# Substitutions at a Helical Interface with a TGS Domain-Containing Protein

The target is a TGS domain-containing protein, and the binder is a minibinder of 94 residues.

Target sequence: MRQSIFHFLDIIRTYSKVPGKKPEFNNPFALKKGTTVSEMARAVHKDFVEKFKYARVWRKDSLYQGQSVNRDFVLEDGDVVELHI

Starting binder sequence: SNVSDKEIKELKRLLKKLSKKDKGKFKEAVEYIIKALGMSDLAAQYLIAEVEGDDDDYGDGDDNVISLLASIVKDNGIDNIEAVLSKVKSLLNQ

Every structure and every binding outcome described here is computed, and none has been measured.

## Variant 1: I to V at position 8, D to E at position 60, D to N at position 75

The starting design serves as the first baseline, and each variant is built on the baseline of its moment. Binder residue I8, in helix 1, has no steady contact with the target. D60, in helix 4, comes only marginally near target K53. D75, also in helix 4, sits close to target D47, placing two negative charges side by side.

The variant is superior by the score and becomes the new baseline, so all three substitutions are carried forward. N75 now hydrogen-bonds to target D47, while V8 and E60 make no steady contact. Removing the like charge beside D47 is a plausible reason for the gain, although the three substitutions are not separated.

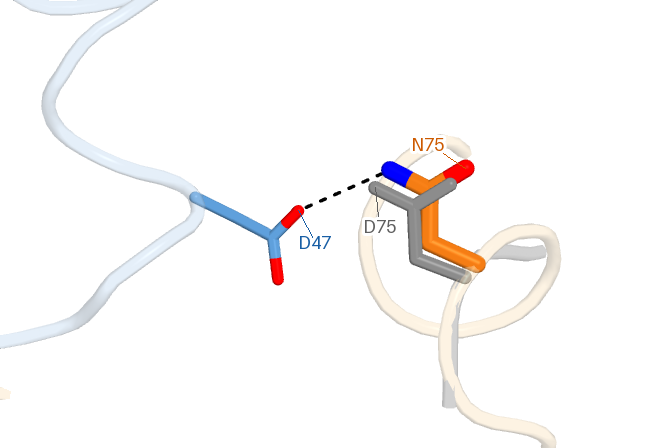
Close-up of D75N, with the old side chain in gray, the new one in orange and target residue D47 in blue. Throughout, dashed lines are the polar contacts of just the one model drawn; the description keeps to bonds found in a majority of the models.

## Variant 2: Q to V at position 45, N to W at position 64, N to R at position 75

In helix 3, binder Q45 rests against target V18. In helix 4, N64 lies at the margin of target K53 and I85, and N75 holds its hydrogen bond to target D47.

Predicted affinity is much lower, and the baseline stays as it was. The model does not place the new side chains reliably, so their contacts cannot be read. An arginine near D47 looks favorable by charge, yet that alone does not rescue the combination; the bulk of W64 may be part of the problem.

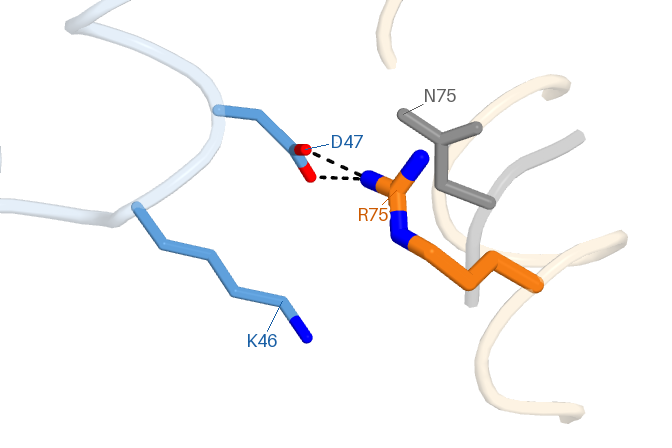
Close-up of N75R, with target residues K46 and D47.

## Variant 3: L to S at position 42

Binder L42, in helix 3, fills a nonpolar contact with target S16, F29 and V44. This variant changes nothing else.

It is expected to be a far weaker binder, and L42 is retained. S42 only grazes target F29 and V44. Nearby, Q45 loses V18, Y46 loses its contact with K17 and A49 loses P19, while the Y46 side chain gains a hydrogen bond to the backbone of target L83. Serine is probably too small and polar to replace leucine's nonpolar contact.

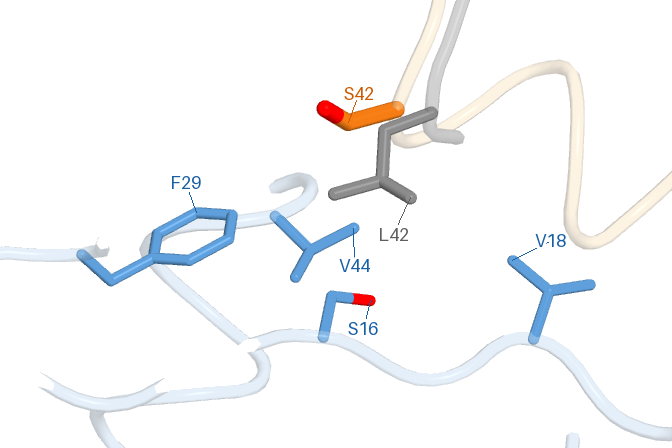
Close-up of L42S, with target residues S16, V18, F29 and V44.

## Variant 4: A to G at position 43, L to P at position 47, N to Q at position 75

Binder A43, in helix 3, touches target H45 and F48. L47, in the same helix, has no steady target contact in this baseline, and N75 hydrogen-bonds to target D47.

The modelled interface deteriorates sharply, and none of the three substitutions is kept. No trustworthy placement emerges for the new residues. Proline disfavors a regular helix, so P47 may disturb the helix that carries much of the interface, but the variant does not isolate it.

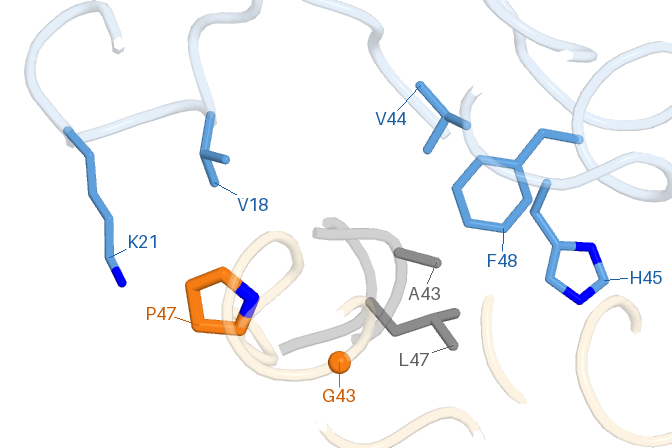
Close-up of A43G and L47P, with the variant laid onto the earlier design's pose and target residues V18, K21, V44, H45 and F48.

## Variant 5: A to K at position 49

Small and nonpolar, binder A49 sits in helix 3 against target P19. It is the only residue altered here.

The substitution is predicted to diminish binding severely, so the baseline keeps A49. K49 actually touches both V18 and P19 of the target, and the Y46 side chain gains a hydrogen bond to the backbone of L83 while losing its contact with K17. Contact is therefore not what is missing; a likelier cost is a charged side chain set beside nonpolar residues.

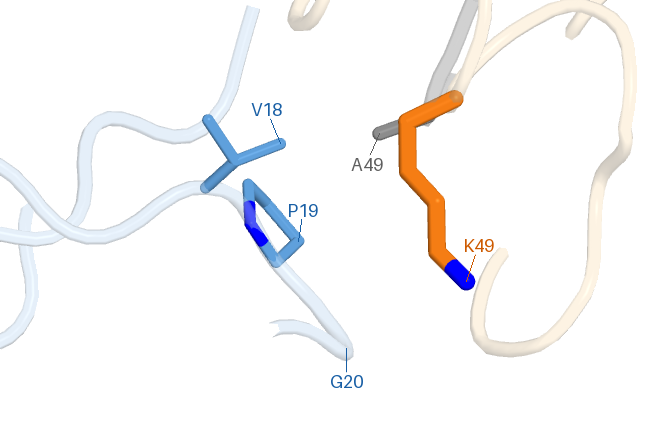
Close-up of A49K, with target residues V18, P19 and G20.

## Variant 6: L to F at position 42, Q to L at position 45, L to K at position 68

Binder L42 contacts target S16, F29 and V44, and Q45 contacts V18. In helix 4, L68 lies against target D47, F48, K51 and I85.

By the score this variant is greatly inferior, and the baseline is unchanged. The modelled positions of the new side chains are too uncertain to interpret. K68 would bring a positive charge to a site that includes target K51, which may contribute, but the fault cannot be assigned to one substitution.

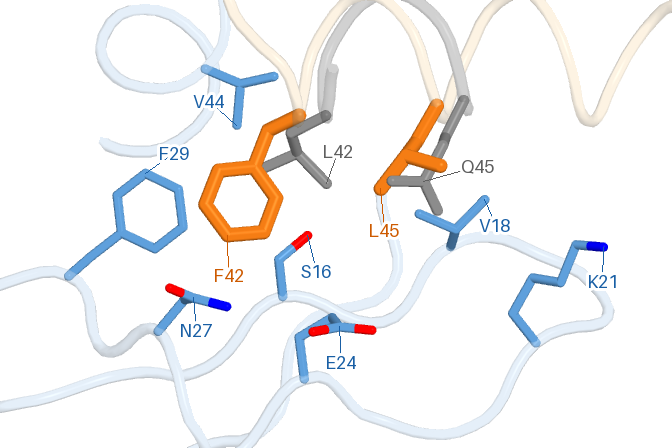
Close-up of L42F and Q45L, with target residues S16, V18, K21, E24, N27, F29 and V44.

## Variant 7: Y to F at position 46, L to I at position 68, I to V at position 72

Binder Y46, in helix 3, touches target K17, V18, P19, V44, F48 and L83, and its side chain hydrogen-bonds to the backbone of K17. In helix 4, L68 contacts D47, F48, K51 and I85, while I72 contacts H45 and D47.

The variant is expected to be a weaker binder, and the baseline stands. F46 keeps all the side-chain contacts but loses the hydrogen bond. I68 gives up D47, and V72 keeps both its partners. L47 gains F48 and E50 gains I85. With so much contact preserved, the model offers no clear explanation for the decline.

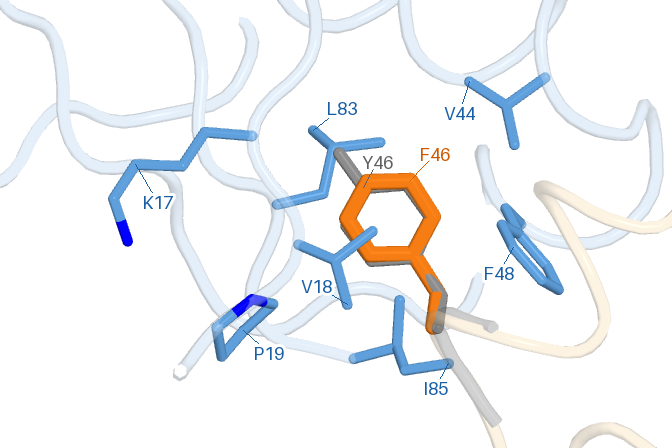
Close-up of Y46F, with target residues K17, V18, P19, V44, F48, L83 and I85.

## Variant 8: Y to M at position 46, A to F at position 49, N to Y at position 76

Here Y46 again starts with its broad contact and its hydrogen bond to the K17 backbone. A49 rests on target P19, and N76, in helix 4, hydrogen-bonds to target K46 and D47.

Predicted affinity falls steeply, leaving the baseline in place. The new contacts cannot be resolved with confidence. Phenylalanine is much larger than alanine, so crowding at position 49 is one possible cause among the three.

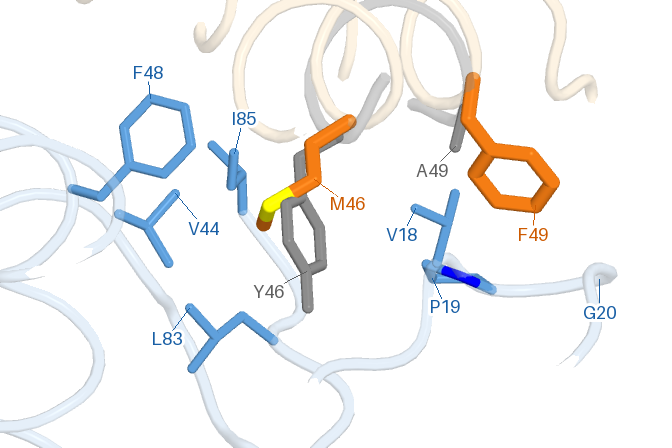
Close-up of Y46M and A49F, with target residues V18, P19, G20, V44, F48, L83 and I85.

## Variant 9: A to R at position 43, E to Q at position 50, I to L at position 72

Binder A43 lies against target H45 and F48. E50, in helix 3, forms a salt bridge with target K53 in this baseline, and I72 touches H45 and D47.

The modelled interface becomes much poorer, and all three original residues remain. Their replacements have no dependable placement. Putting arginine's charge where alanine meets aromatic F48 may be unfavorable, though the other two changes could matter as well.

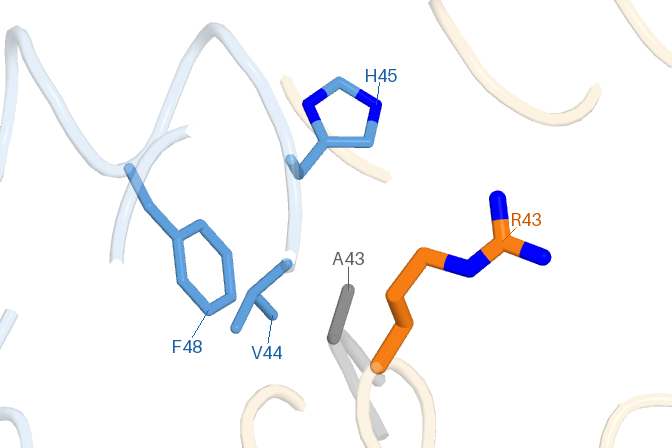
Close-up of A43R, with target residues V44, H45 and F48.

## Variant 10: Y to K at position 46

This single substitution replaces the aromatic Y46, which spans target K17, V18, P19, V44, F48 and L83 and hydrogen-bonds to the K17 backbone.

It is predicted to weaken binding substantially, and Y46 stays in the baseline. The model gives no reliable contacts for K46. The probable difficulty is lysine's positive charge in a mostly nonpolar setting.

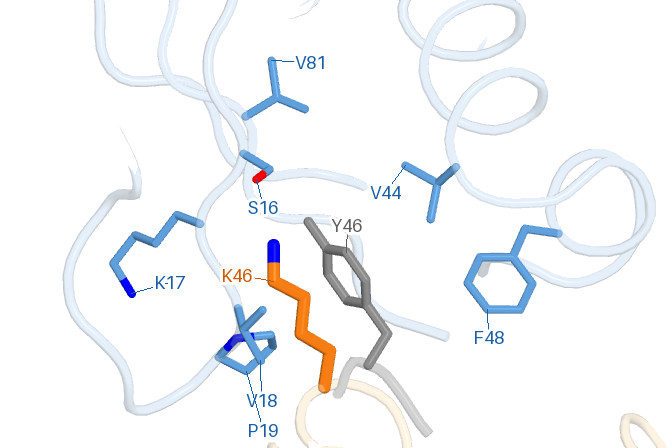
Close-up of Y46K, with the variant laid onto the earlier design's pose and target residues S16, K17, V18, P19, V44, F48 and V81.

## Variant 11: L to N at position 42, A to S at position 43, Q to N at position 45

Three neighboring residues in helix 3 change together: L42, against target S16, F29 and V44; A43, against H45 and F48; and Q45, against V18.

The result is inferior by a wide margin, and the baseline persists. No new contact can be read securely. Polar N42 is a poor match for nonpolar F29 and V44, which agrees with the loss seen for serine alone, but the shares of S43 and N45 remain unknown.

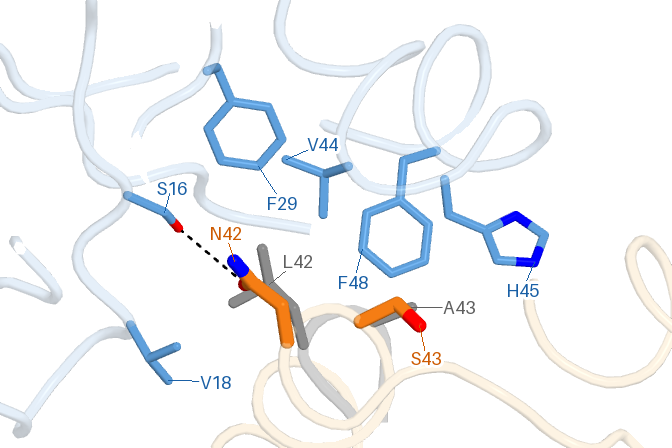
Close-up of L42N and A43S, with target residues S16, V18, F29, V44, H45 and F48.

## Variant 12: A to L at position 43, Y to I at position 46, G to E at position 53

Binder A43 touches target H45 and F48, while Y46 has its wide contact and its hydrogen bond to the K17 backbone. G53, in a loop, has no steady target contact.

The combination is predicted to boost binding, and all three substitutions enter the new baseline. L43 adds V44 to its contacts with H45 and F48. I46 retains only F48, and E53 still touches nothing. Elsewhere, E50 and N64 reach I85, and S71 hydrogen-bonds to D47, while N76 loses its hydrogen bonds to K46 and D47. The larger nonpolar side chain at position 43 may help, but its effect is not isolated.

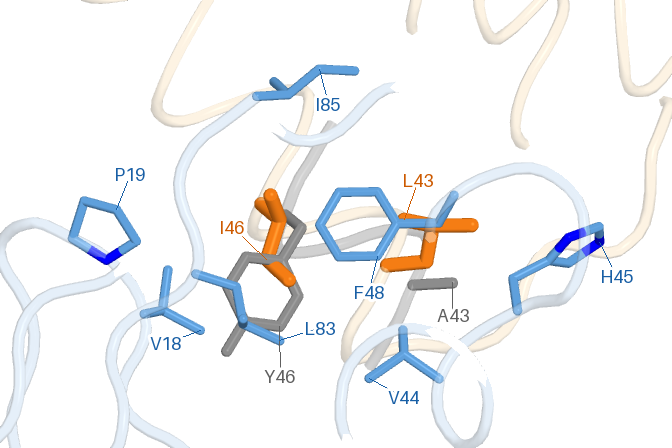
Close-up of Y46I and A43L, with target residues V18, P19, V44, H45, F48, L83 and I85.

## Variant 13: E to R at position 50

In the present baseline, binder E50 contacts target I85 from helix 3. It alone is replaced.

The modelled interface improves, and R50 is carried forward in a new baseline. R50 keeps the contact with I85, and its side chain adds a hydrogen bond to the I85 backbone. That added polar interaction is a reasonable explanation for the gain.

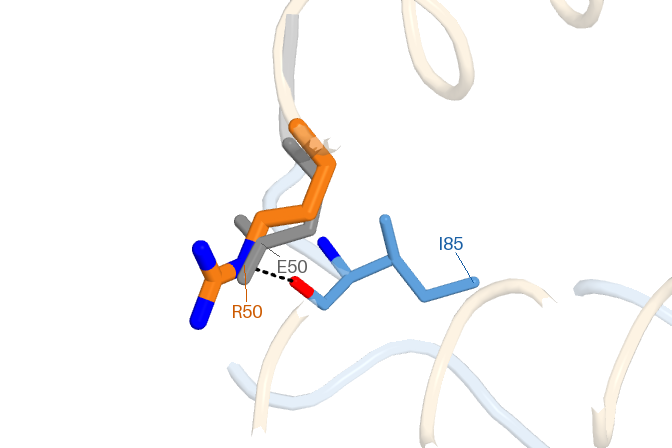
Close-up of E50R, with target residue I85.

## Variant 14: R to N at position 50, L to E at position 68, S to L at position 71

Binder R50 has its contact and hydrogen bond at target I85. L68 touches D47, F48, K51 and I85, and S71, in helix 4, both contacts and hydrogen-bonds to D47.

This is expected to be a much weaker binder, and the baseline does not change. N50 touches I85 without the hydrogen bond, E68 keeps only F48 and K51, and L71 touches D47 and K51, also without a hydrogen bond. L47 loses I85 and I72 loses D47, though N76 regains a hydrogen bond to D47. The combined loss of polar and nonpolar interactions probably outweighs that gain.

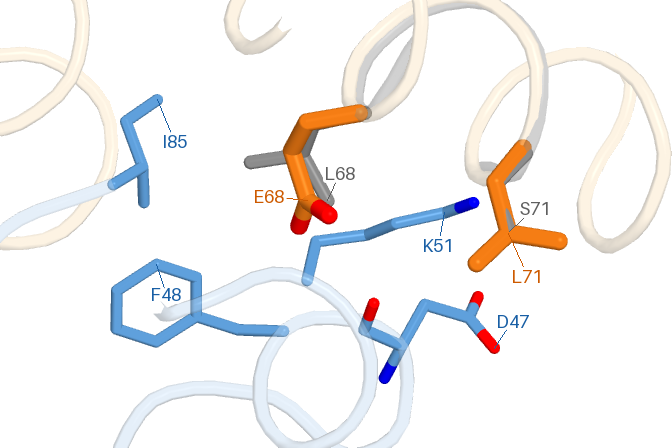
Close-up of L68E and S71L, with target residues D47, F48, K51 and I85.

## Variant 15: L to Y at position 42, A to T at position 49, L to I at position 68

L42 begins against target S16, F29 and V44, A49 against P19, and L68 against D47, F48, K51 and I85.

Predicted affinity is lower, and the three original residues stay. Y42 touches S16, K17, V18 and V44, and its side chain hydrogen-bonds to the K17 backbone, but F29 is lost. T49 has only marginal contact with V18 and P19, and I68 loses D47. I46 gains I85 and N76 a hydrogen bond to D47; L47 loses I85, and S71 loses D47 entirely. New polar contact at position 42 seemingly does not compensate for the other losses.

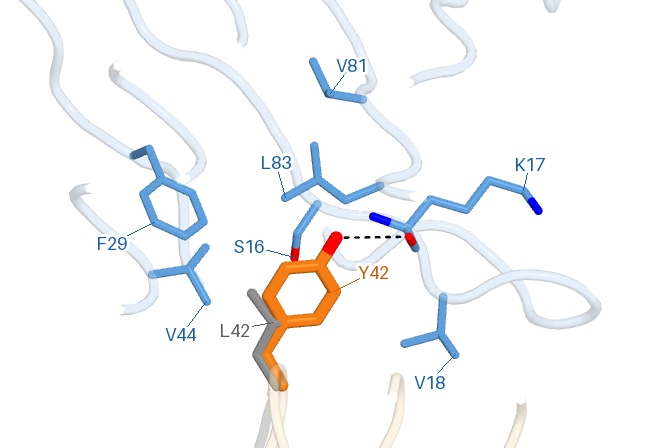
Close-up of L42Y, with target residues S16, K17, V18, F29, V44, V81 and L83.

## Variant 16: I to L at position 46, R to A at position 50, N to D at position 76

Binder I46 contacts target F48, R50 engages I85 through contact and a hydrogen bond to its backbone, and N76 lies loosely near H45 and D47.

The variant is inferior by the score, and the baseline holds. L46 reaches V18, F48 and L83, and A50 still touches I85 but lacks the hydrogen bond. D76 gains a hydrogen bond to H45 and a salt bridge with K46, yet also sits near like-charged D47. L43 loses F48. The missing arginine interaction may contribute, but the variant does not prove it.

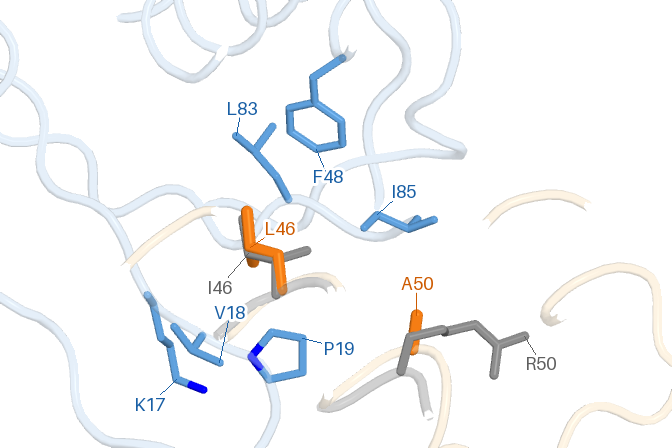
Close-up of I46L and R50A, with target residues K17, V18, P19, F48, L83 and I85.

## Variant 17: L to Y at position 47

Binder L47, in helix 3, touches target I85 in this baseline. No other residue is altered.

Binding is predicted to suffer badly, and L47 is retained. Y47 still touches I85. I46 gains I85 and N76 a hydrogen bond to D47, while N64 loses I85, L68 loses D47 and S71 loses its hydrogen bond to D47. The larger, more polar side chain may disturb its surroundings, but the contacts do not fully explain so large a decline.

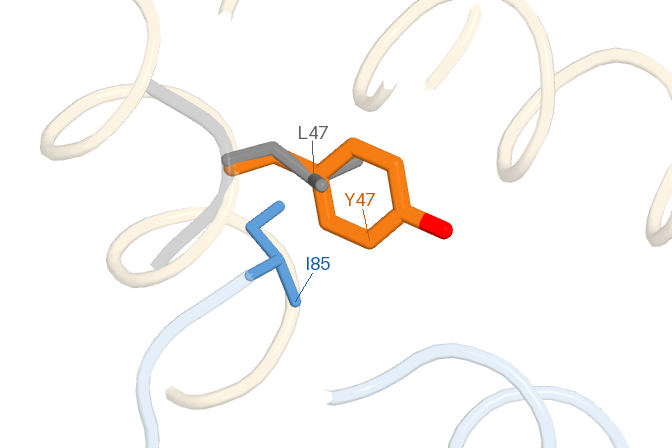
Close-up of L47Y, with target residue I85.

## The best design

The overall best is the baseline set by E to R at position 50. It also carries V8, L43, I46, E53, E60 and N75, and is predicted to be a far stronger binder than the starting design.

Final binder sequence: SNVSDKEVKELKRLLKKLSKKDKGKFKEAVEYIIKALGMSDLLAQILIARVEEDDDDYGEGDDNVISLLASIVKNNGIDNIEAVLSKVKSLLNQ

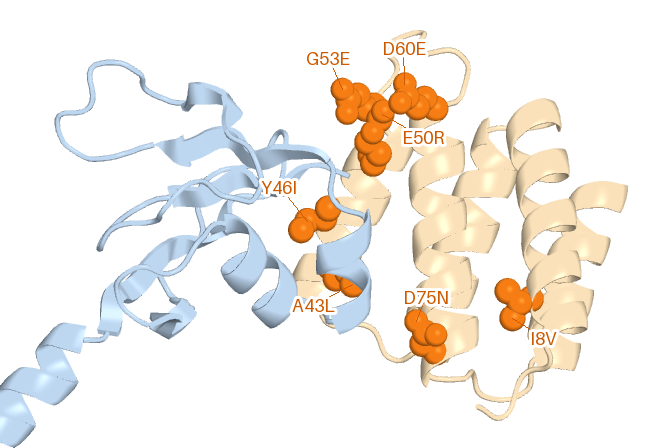
The whole final complex, with the target in pale blue, the binder in pale orange and the side chains that differ from the start as orange spheres.

## What this target wants from a binder

The predictions favor a nonpolar face on binder helix 3. Leucine at position 42 suits target S16, F29 and V44; serine alone is strongly disfavored, and no variant containing phenylalanine, asparagine or tyrosine there improves. Position 43 appears to accept leucine beside V44, H45 and F48, and position 46 appears to accept isoleucine against F48, although these arrive together. Lysine at position 46 is clearly disfavored. Position 47 favors leucine over tyrosine, and position 49 favors small, uncharged alanine over lysine near P19.

At position 50, arginine is favored over glutamate, with its side chain hydrogen-bonding to the I85 backbone. On helix 4, leucine at position 68 remains the best choice tried near D47, F48, K51 and I85. Around target D47, uncharged hydrogen-bonding residues, S71 and N75, are the sensible choice, and a nearby acid is best avoided. These helix 4 lessons come from combined substitutions and remain tentative.